Designing a minibinder against a Treponema HPt domain

The target is an HPt (histidine-containing phosphotransfer) domain-containing protein from Treponema.

Target sequence: MNVKDFYDQIDGDYDDVLERFGDESLVKRFALKFLSDDSFNALEKKINSRDVQEKFRAAHTFKGVCANLGFSRLFNYSSELTELFRAGRTDGETELFEKLRNQYALTVDSLKNLQLD

Starting binder sequence: GFIRRLREFLLEELGATPEEVLDFGDLIWKDYAYADADPPRSEEDARRKARAAREMMREAMRRAREFMRRRRAAR

All structures and effects on binding described here are computed by a model, not measured.

1. The mutation D26→Q, in the binder's second helix, lowers computed binding. It removes a negative charge, but neither design is placed reliably on the target, so contacts cannot explain the drop. The starting design remains the baseline, the design against which the next variant is judged.

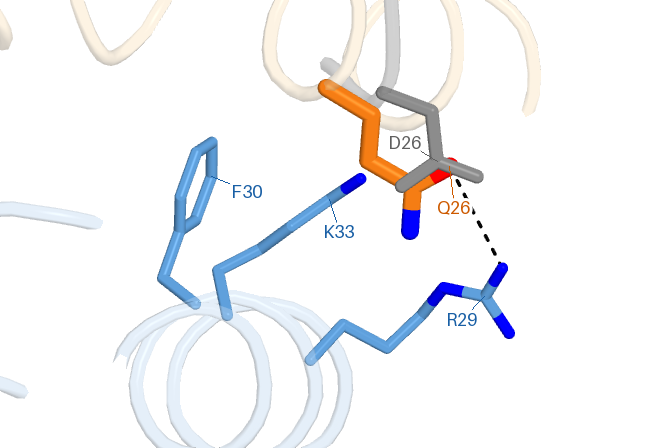
D26→Q near target R29, F30 and K33, with the old side chain gray, the new one orange and target residues blue. Here and below, any dashes link polar atoms that lie close in one sampled model; the text counts only contacts that most of the models share.

2. With Y34→V, also in the second helix, computed binding stays about level. Trading the aromatic ring for a small branched side chain still leaves the binder's placement uncertain. The baseline keeps Y34.

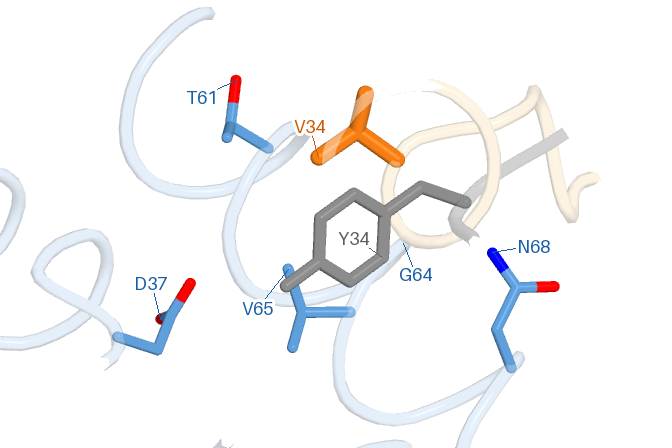
Y34→V with target D37, T61, G64, V65 and N68.

3. I3→W, in the first helix, sends computed binding sharply up. The binder now has a defined position, with W3 lying against target R20, F21 and F30. In this design, the broad indole ring probably helps anchor it by covering the two phenylalanines. The variant becomes the baseline.

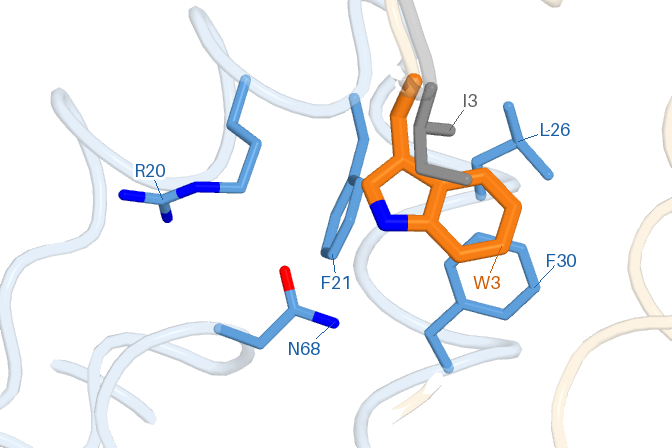
I3→W beside target R20, F21, L26 and F30.

4. The loop mutation A37→P raises computed binding. Alanine touches target F75, whereas proline rests against target H60, K63 and G64. Proline restricts the backbone and may hold the loop in a shape suited to that target helix. P37 is carried forward.

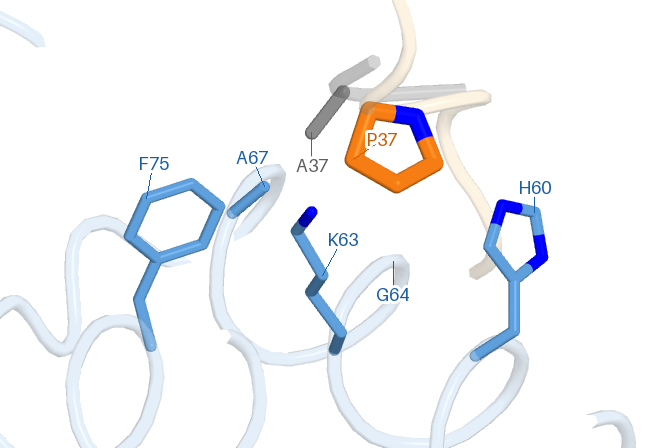
A37→P with target H60, K63, G64, A67 and F75.

5. After Y34→Q, computed binding goes down. Tyrosine hydrogen-bonds to target H60 and covers H60, T61 and G64, while glutamine meets only target T61 and V65. Nearby, binder Y32 and A35 lose backbone hydrogen bonds to target N68 and G64, respectively, suggesting that the ring helps seat this segment. A new salt bridge from binder R7 to target D23 apparently cannot compensate, and Y34 stays.

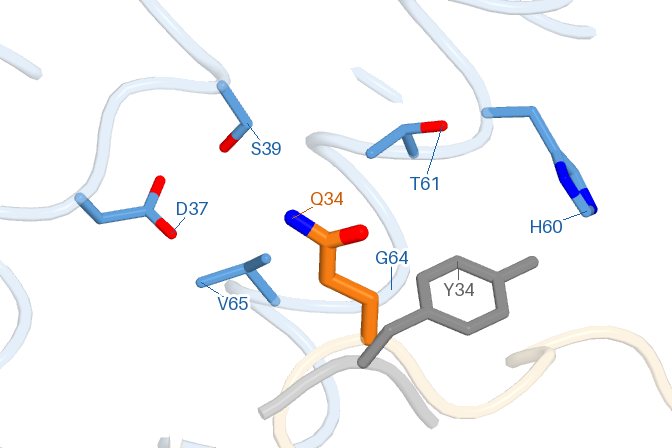
Y34→Q near target H60, T61, G64 and V65.

6. A35→M + R54→E brings a large rise in computed binding. In the loop, methionine keeps alanine's backbone hydrogen bond to target G64 and its contact with N68, and the longer side chain also reaches target R20 and A67. Binder position 54, in the third helix, has no lasting target contact before or after. The added packing is the likelier cause, though neither mutation is tested alone. Both enter the baseline, despite a lost salt bridge between binder D23 and target R29.

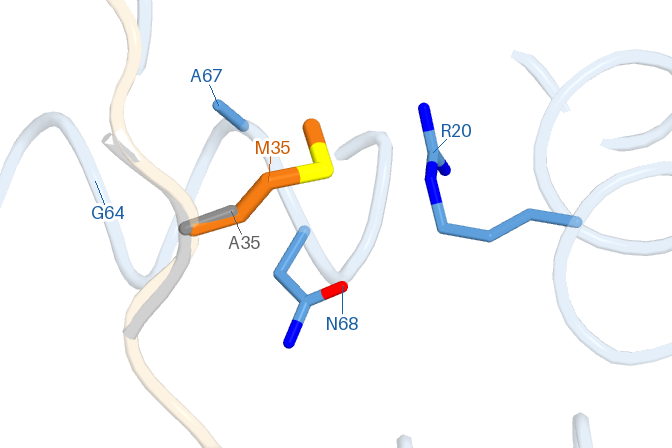
A35→M with target R20, G64, A67 and N68.

7. With W3→I + V21→M, computed binding falls steeply. Of tryptophan's target partners R20, F21 and F30, isoleucine retains only F21, and binder W29 loses its own contact with F21. In the second helix, V21 only grazes target L26, while methionine lies against target D23 and L26. Lost aromatic packing plausibly outweighs that gain, and neither mutation is kept.

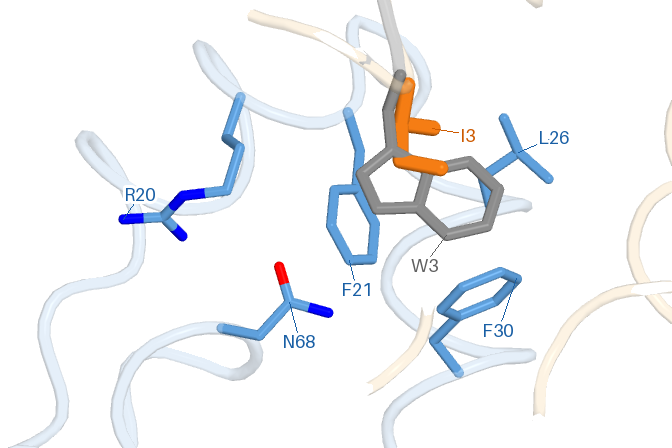
W3→I near target R20, F21, L26 and F30.

8. R4→K + Y34→N + R41→W takes computed binding far down. In the first helix, lysine preserves arginine's salt bridge to target E19 but not the hydrogen bonds to the backbone of E19 and R20. Binder N34 touches only target T61, giving up H60 and G64, and neighboring binder M35 loses its hold on target R20 and G64. Binder loop position 41 makes no persistent contact either way. The losses at positions 4 and 34 could both matter, and the baseline stands.

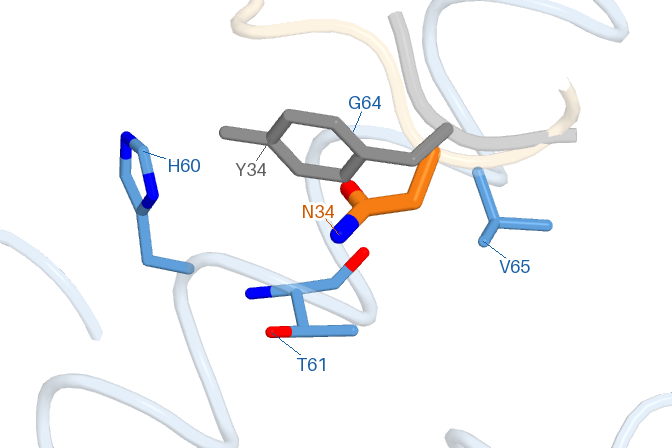
Y34→N with target H60, T61, G64 and V65.

9. W29→E + A33→F, both in the second helix, causes a large drop in computed binding. In the baseline, W29 nestles among target F21, F30, K33 and L69, and the backbone of A33 hydrogen-bonds to target N68. The variant cannot be placed reliably. A charge in a largely nonpolar site, extra bulk at position 33, or both may be responsible. Both mutations are discarded.

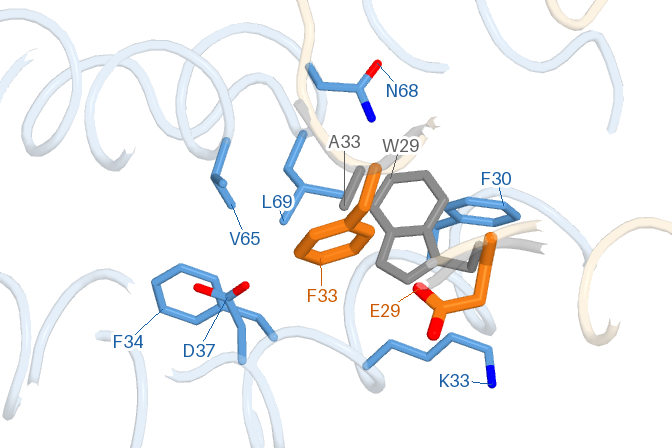
W29→E + A33→F near target F30, K33, F34, N68 and L69.

10. W3→I on its own lowers computed binding greatly. Isoleucine touches target F21, L26 and F30 but not R20. Meanwhile, binder W29 loses target F21 and L69, and binder Y34 no longer packs against target H60. With tryptophan at position 29, W3 therefore seems to support packing beyond its own site, and it remains in the baseline.

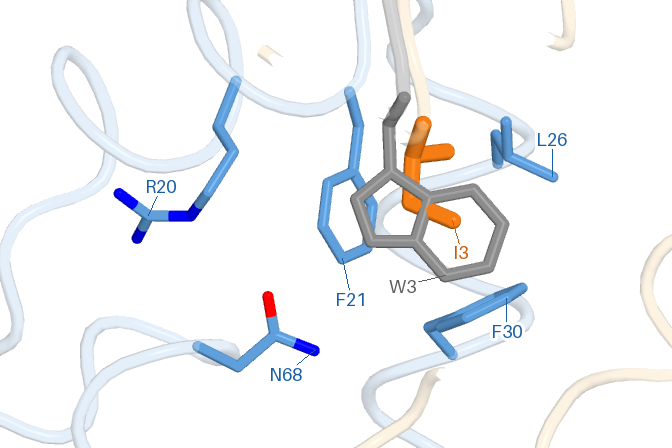
W3→I with target R20, F21, L26, F30 and N68.

11. For W29→Y + A33→V, computed binding goes sharply down. Tyrosine retains target F30 and K33 but lacks tryptophan's contacts with F21 and L69. Valine keeps the backbone hydrogen bond to target N68, while adjacent binder Y32 loses its own. The branched valine may disturb how the helix sits, but this pair does not separate the two effects. The baseline is unchanged.

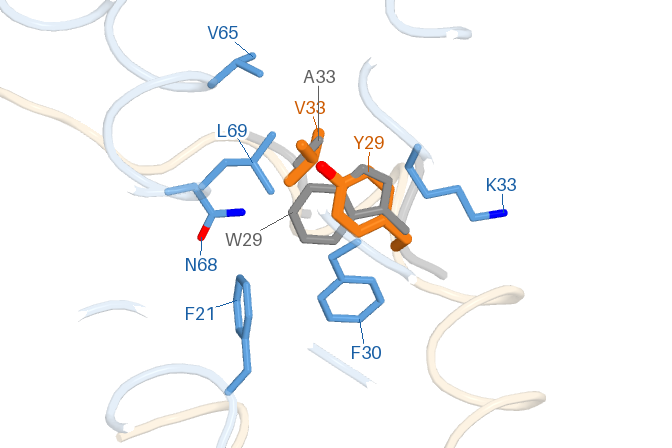
W29→Y + A33→V beside target F21, F30, K33, N68 and L69.

12. A33→F alone drives computed binding far down. Phenylalanine adds contacts with target K33, F34, D37, V65 and L69, yet binder W29 loses target F21 and L69, and binder Y32 loses its backbone hydrogen bond to target N68. The ring appears to win its contacts by displacing its neighbors, so more contact at one position need not mean a better interface. A33 stays.

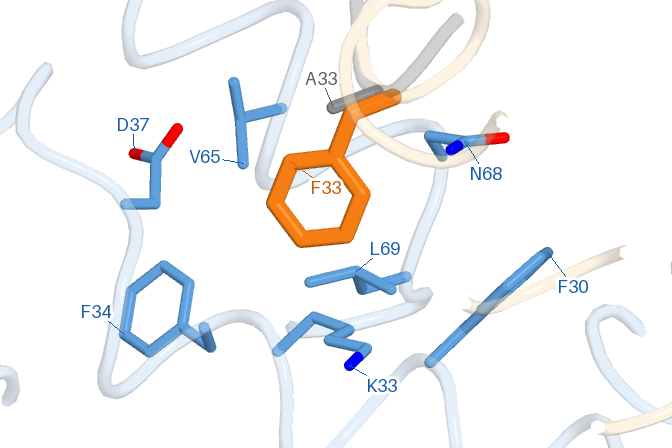
A33→F among target K33, F34, D37, V65 and L69.

13. With M35→K, computed binding drops steeply. Lysine keeps the backbone hydrogen bond to target G64 and still touches R20 and N68, but it loses target A67 and brings a positive charge close to R20. Repulsion and poorer nonpolar packing are the likely costs. The baseline retains M35.

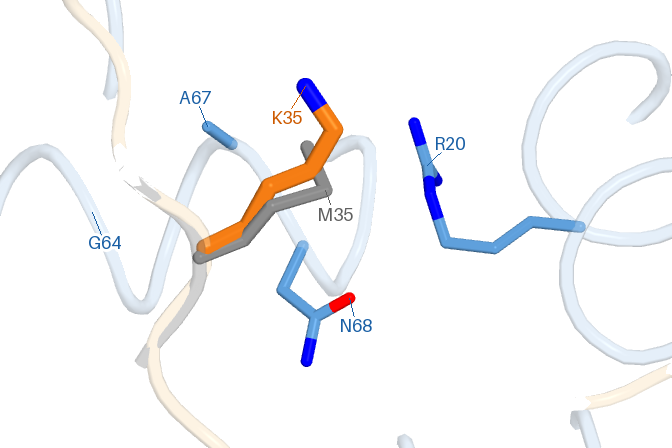
M35→K near target R20, G64, A67 and N68.

14. W3→I + E20→D + W29→Y moves computed binding up. Y29 gives up target F21 but keeps F30, K33 and L69 and adds a hydrogen bond to target D37, a natural partner for its hydroxyl. I3 lies against target F21, L26 and F30, while position 20, in the second helix, has no stable contact in either form. Binder R7 and V21 now pack against target L26, and binder D23 regains its salt bridge to target R29, although binder D26 loses its bridge to target K33 and Y34 its hydrogen bond to target H60. Since W3→I alone is harmful, I3 and Y29 may fit better together, though a role for D20 cannot be excluded. All three join the baseline.

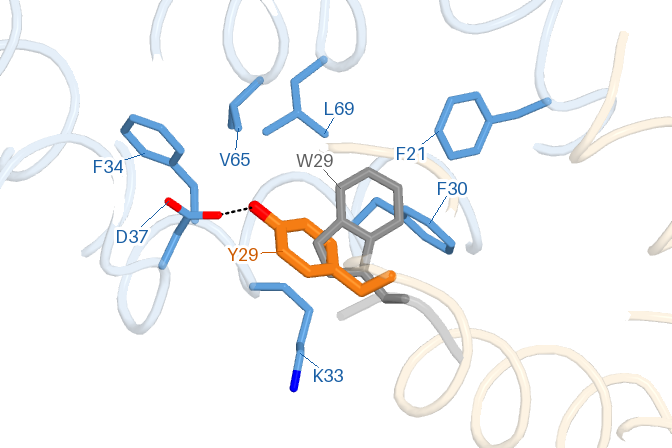
W29→Y with target F21, F30, K33, D37 and L69.

15. D26→Q + Y29→K produces a large fall in computed binding. It removes the acid that pairs with target R29 and the ring that packs against target F30 and L69, and it may put a positive charge beside target K33. These explanations are tentative because the variant has no dependable placement. Neither mutation is retained.

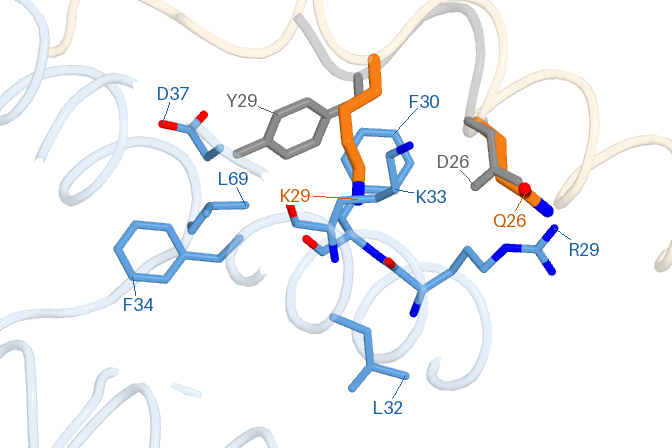
D26→Q + Y29→K laid onto the earlier design's pose, near target R29, F30, K33, D37 and L69.

16. After L22→I + A33→W, computed binding is far lower. In the second helix, L22 touches target S25, L26 and R29, whereas isoleucine reaches only R29. W33 spreads over target F30, K33, F34, D37, V65 and L69 and hydrogen-bonds to D37, but loses alanine's backbone hydrogen bond to V65. Binder I3 also loses target F30, and binder R7 and V21 lose target L26. Bulk at position 33 again seems to unseat other residues, though I22 may contribute. The baseline holds.

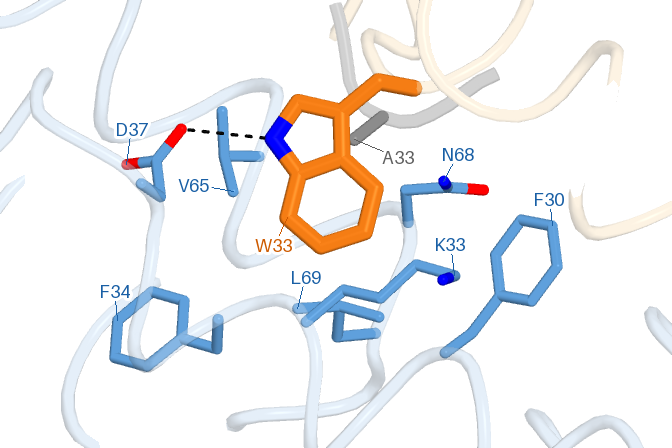
A33→W among target F30, K33, F34, D37, V65 and L69.

The best design overall is variant 14, with a confidently modelled interface and computed binding far above the start. It carries E20→D + W29→Y + A35→M + A37→P + R54→E, with position 3 back to isoleucine.

Final binder sequence: GFIRRLREFLLEELGATPEDVLDFGDLIYKDYAYMDPDPPRSEEDARRKARAAEEMMREAMRRAREFMRRRRAAR

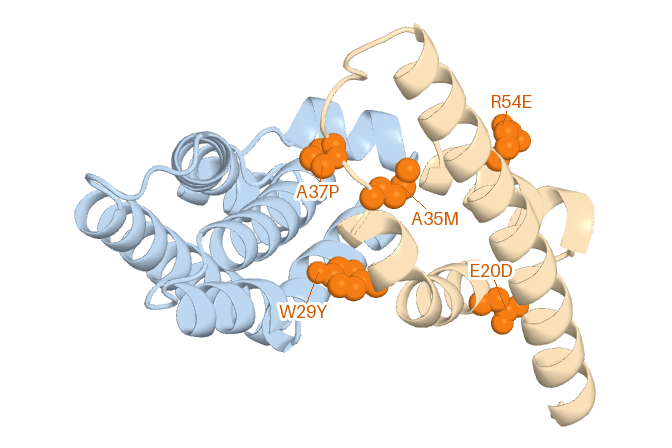
The final complex, with the target pale blue, the binder pale orange and side chains that differ from the start as orange spheres.

The predictions favor a binder that covers target F21, L26, F30 and L69 with nonpolar and aromatic side chains at positions 3, 21, 22, 29 and 32. Positions 3 and 29 are best chosen together: W3 is preferred alongside W29, but the best design pairs I3 with a Y29 that hydrogen-bonds to target D37. Along target T61 to N68, they favor a small alanine at binder position 33, tyrosine at 34, uncharged methionine at 35 and proline at 37.

Around this core, modelled salt bridges join binder R4 and R7 to target E19 and D23, binder D23 and D26 to target R29, and binder D38 to target K63 and R86, although most are not tested individually. The predictions argue against bulk at position 33, a positive charge at 35, amide side chains at 34 and loss of the acid at 26. They also disfavor charge at 29, on the evidence of combined mutations only.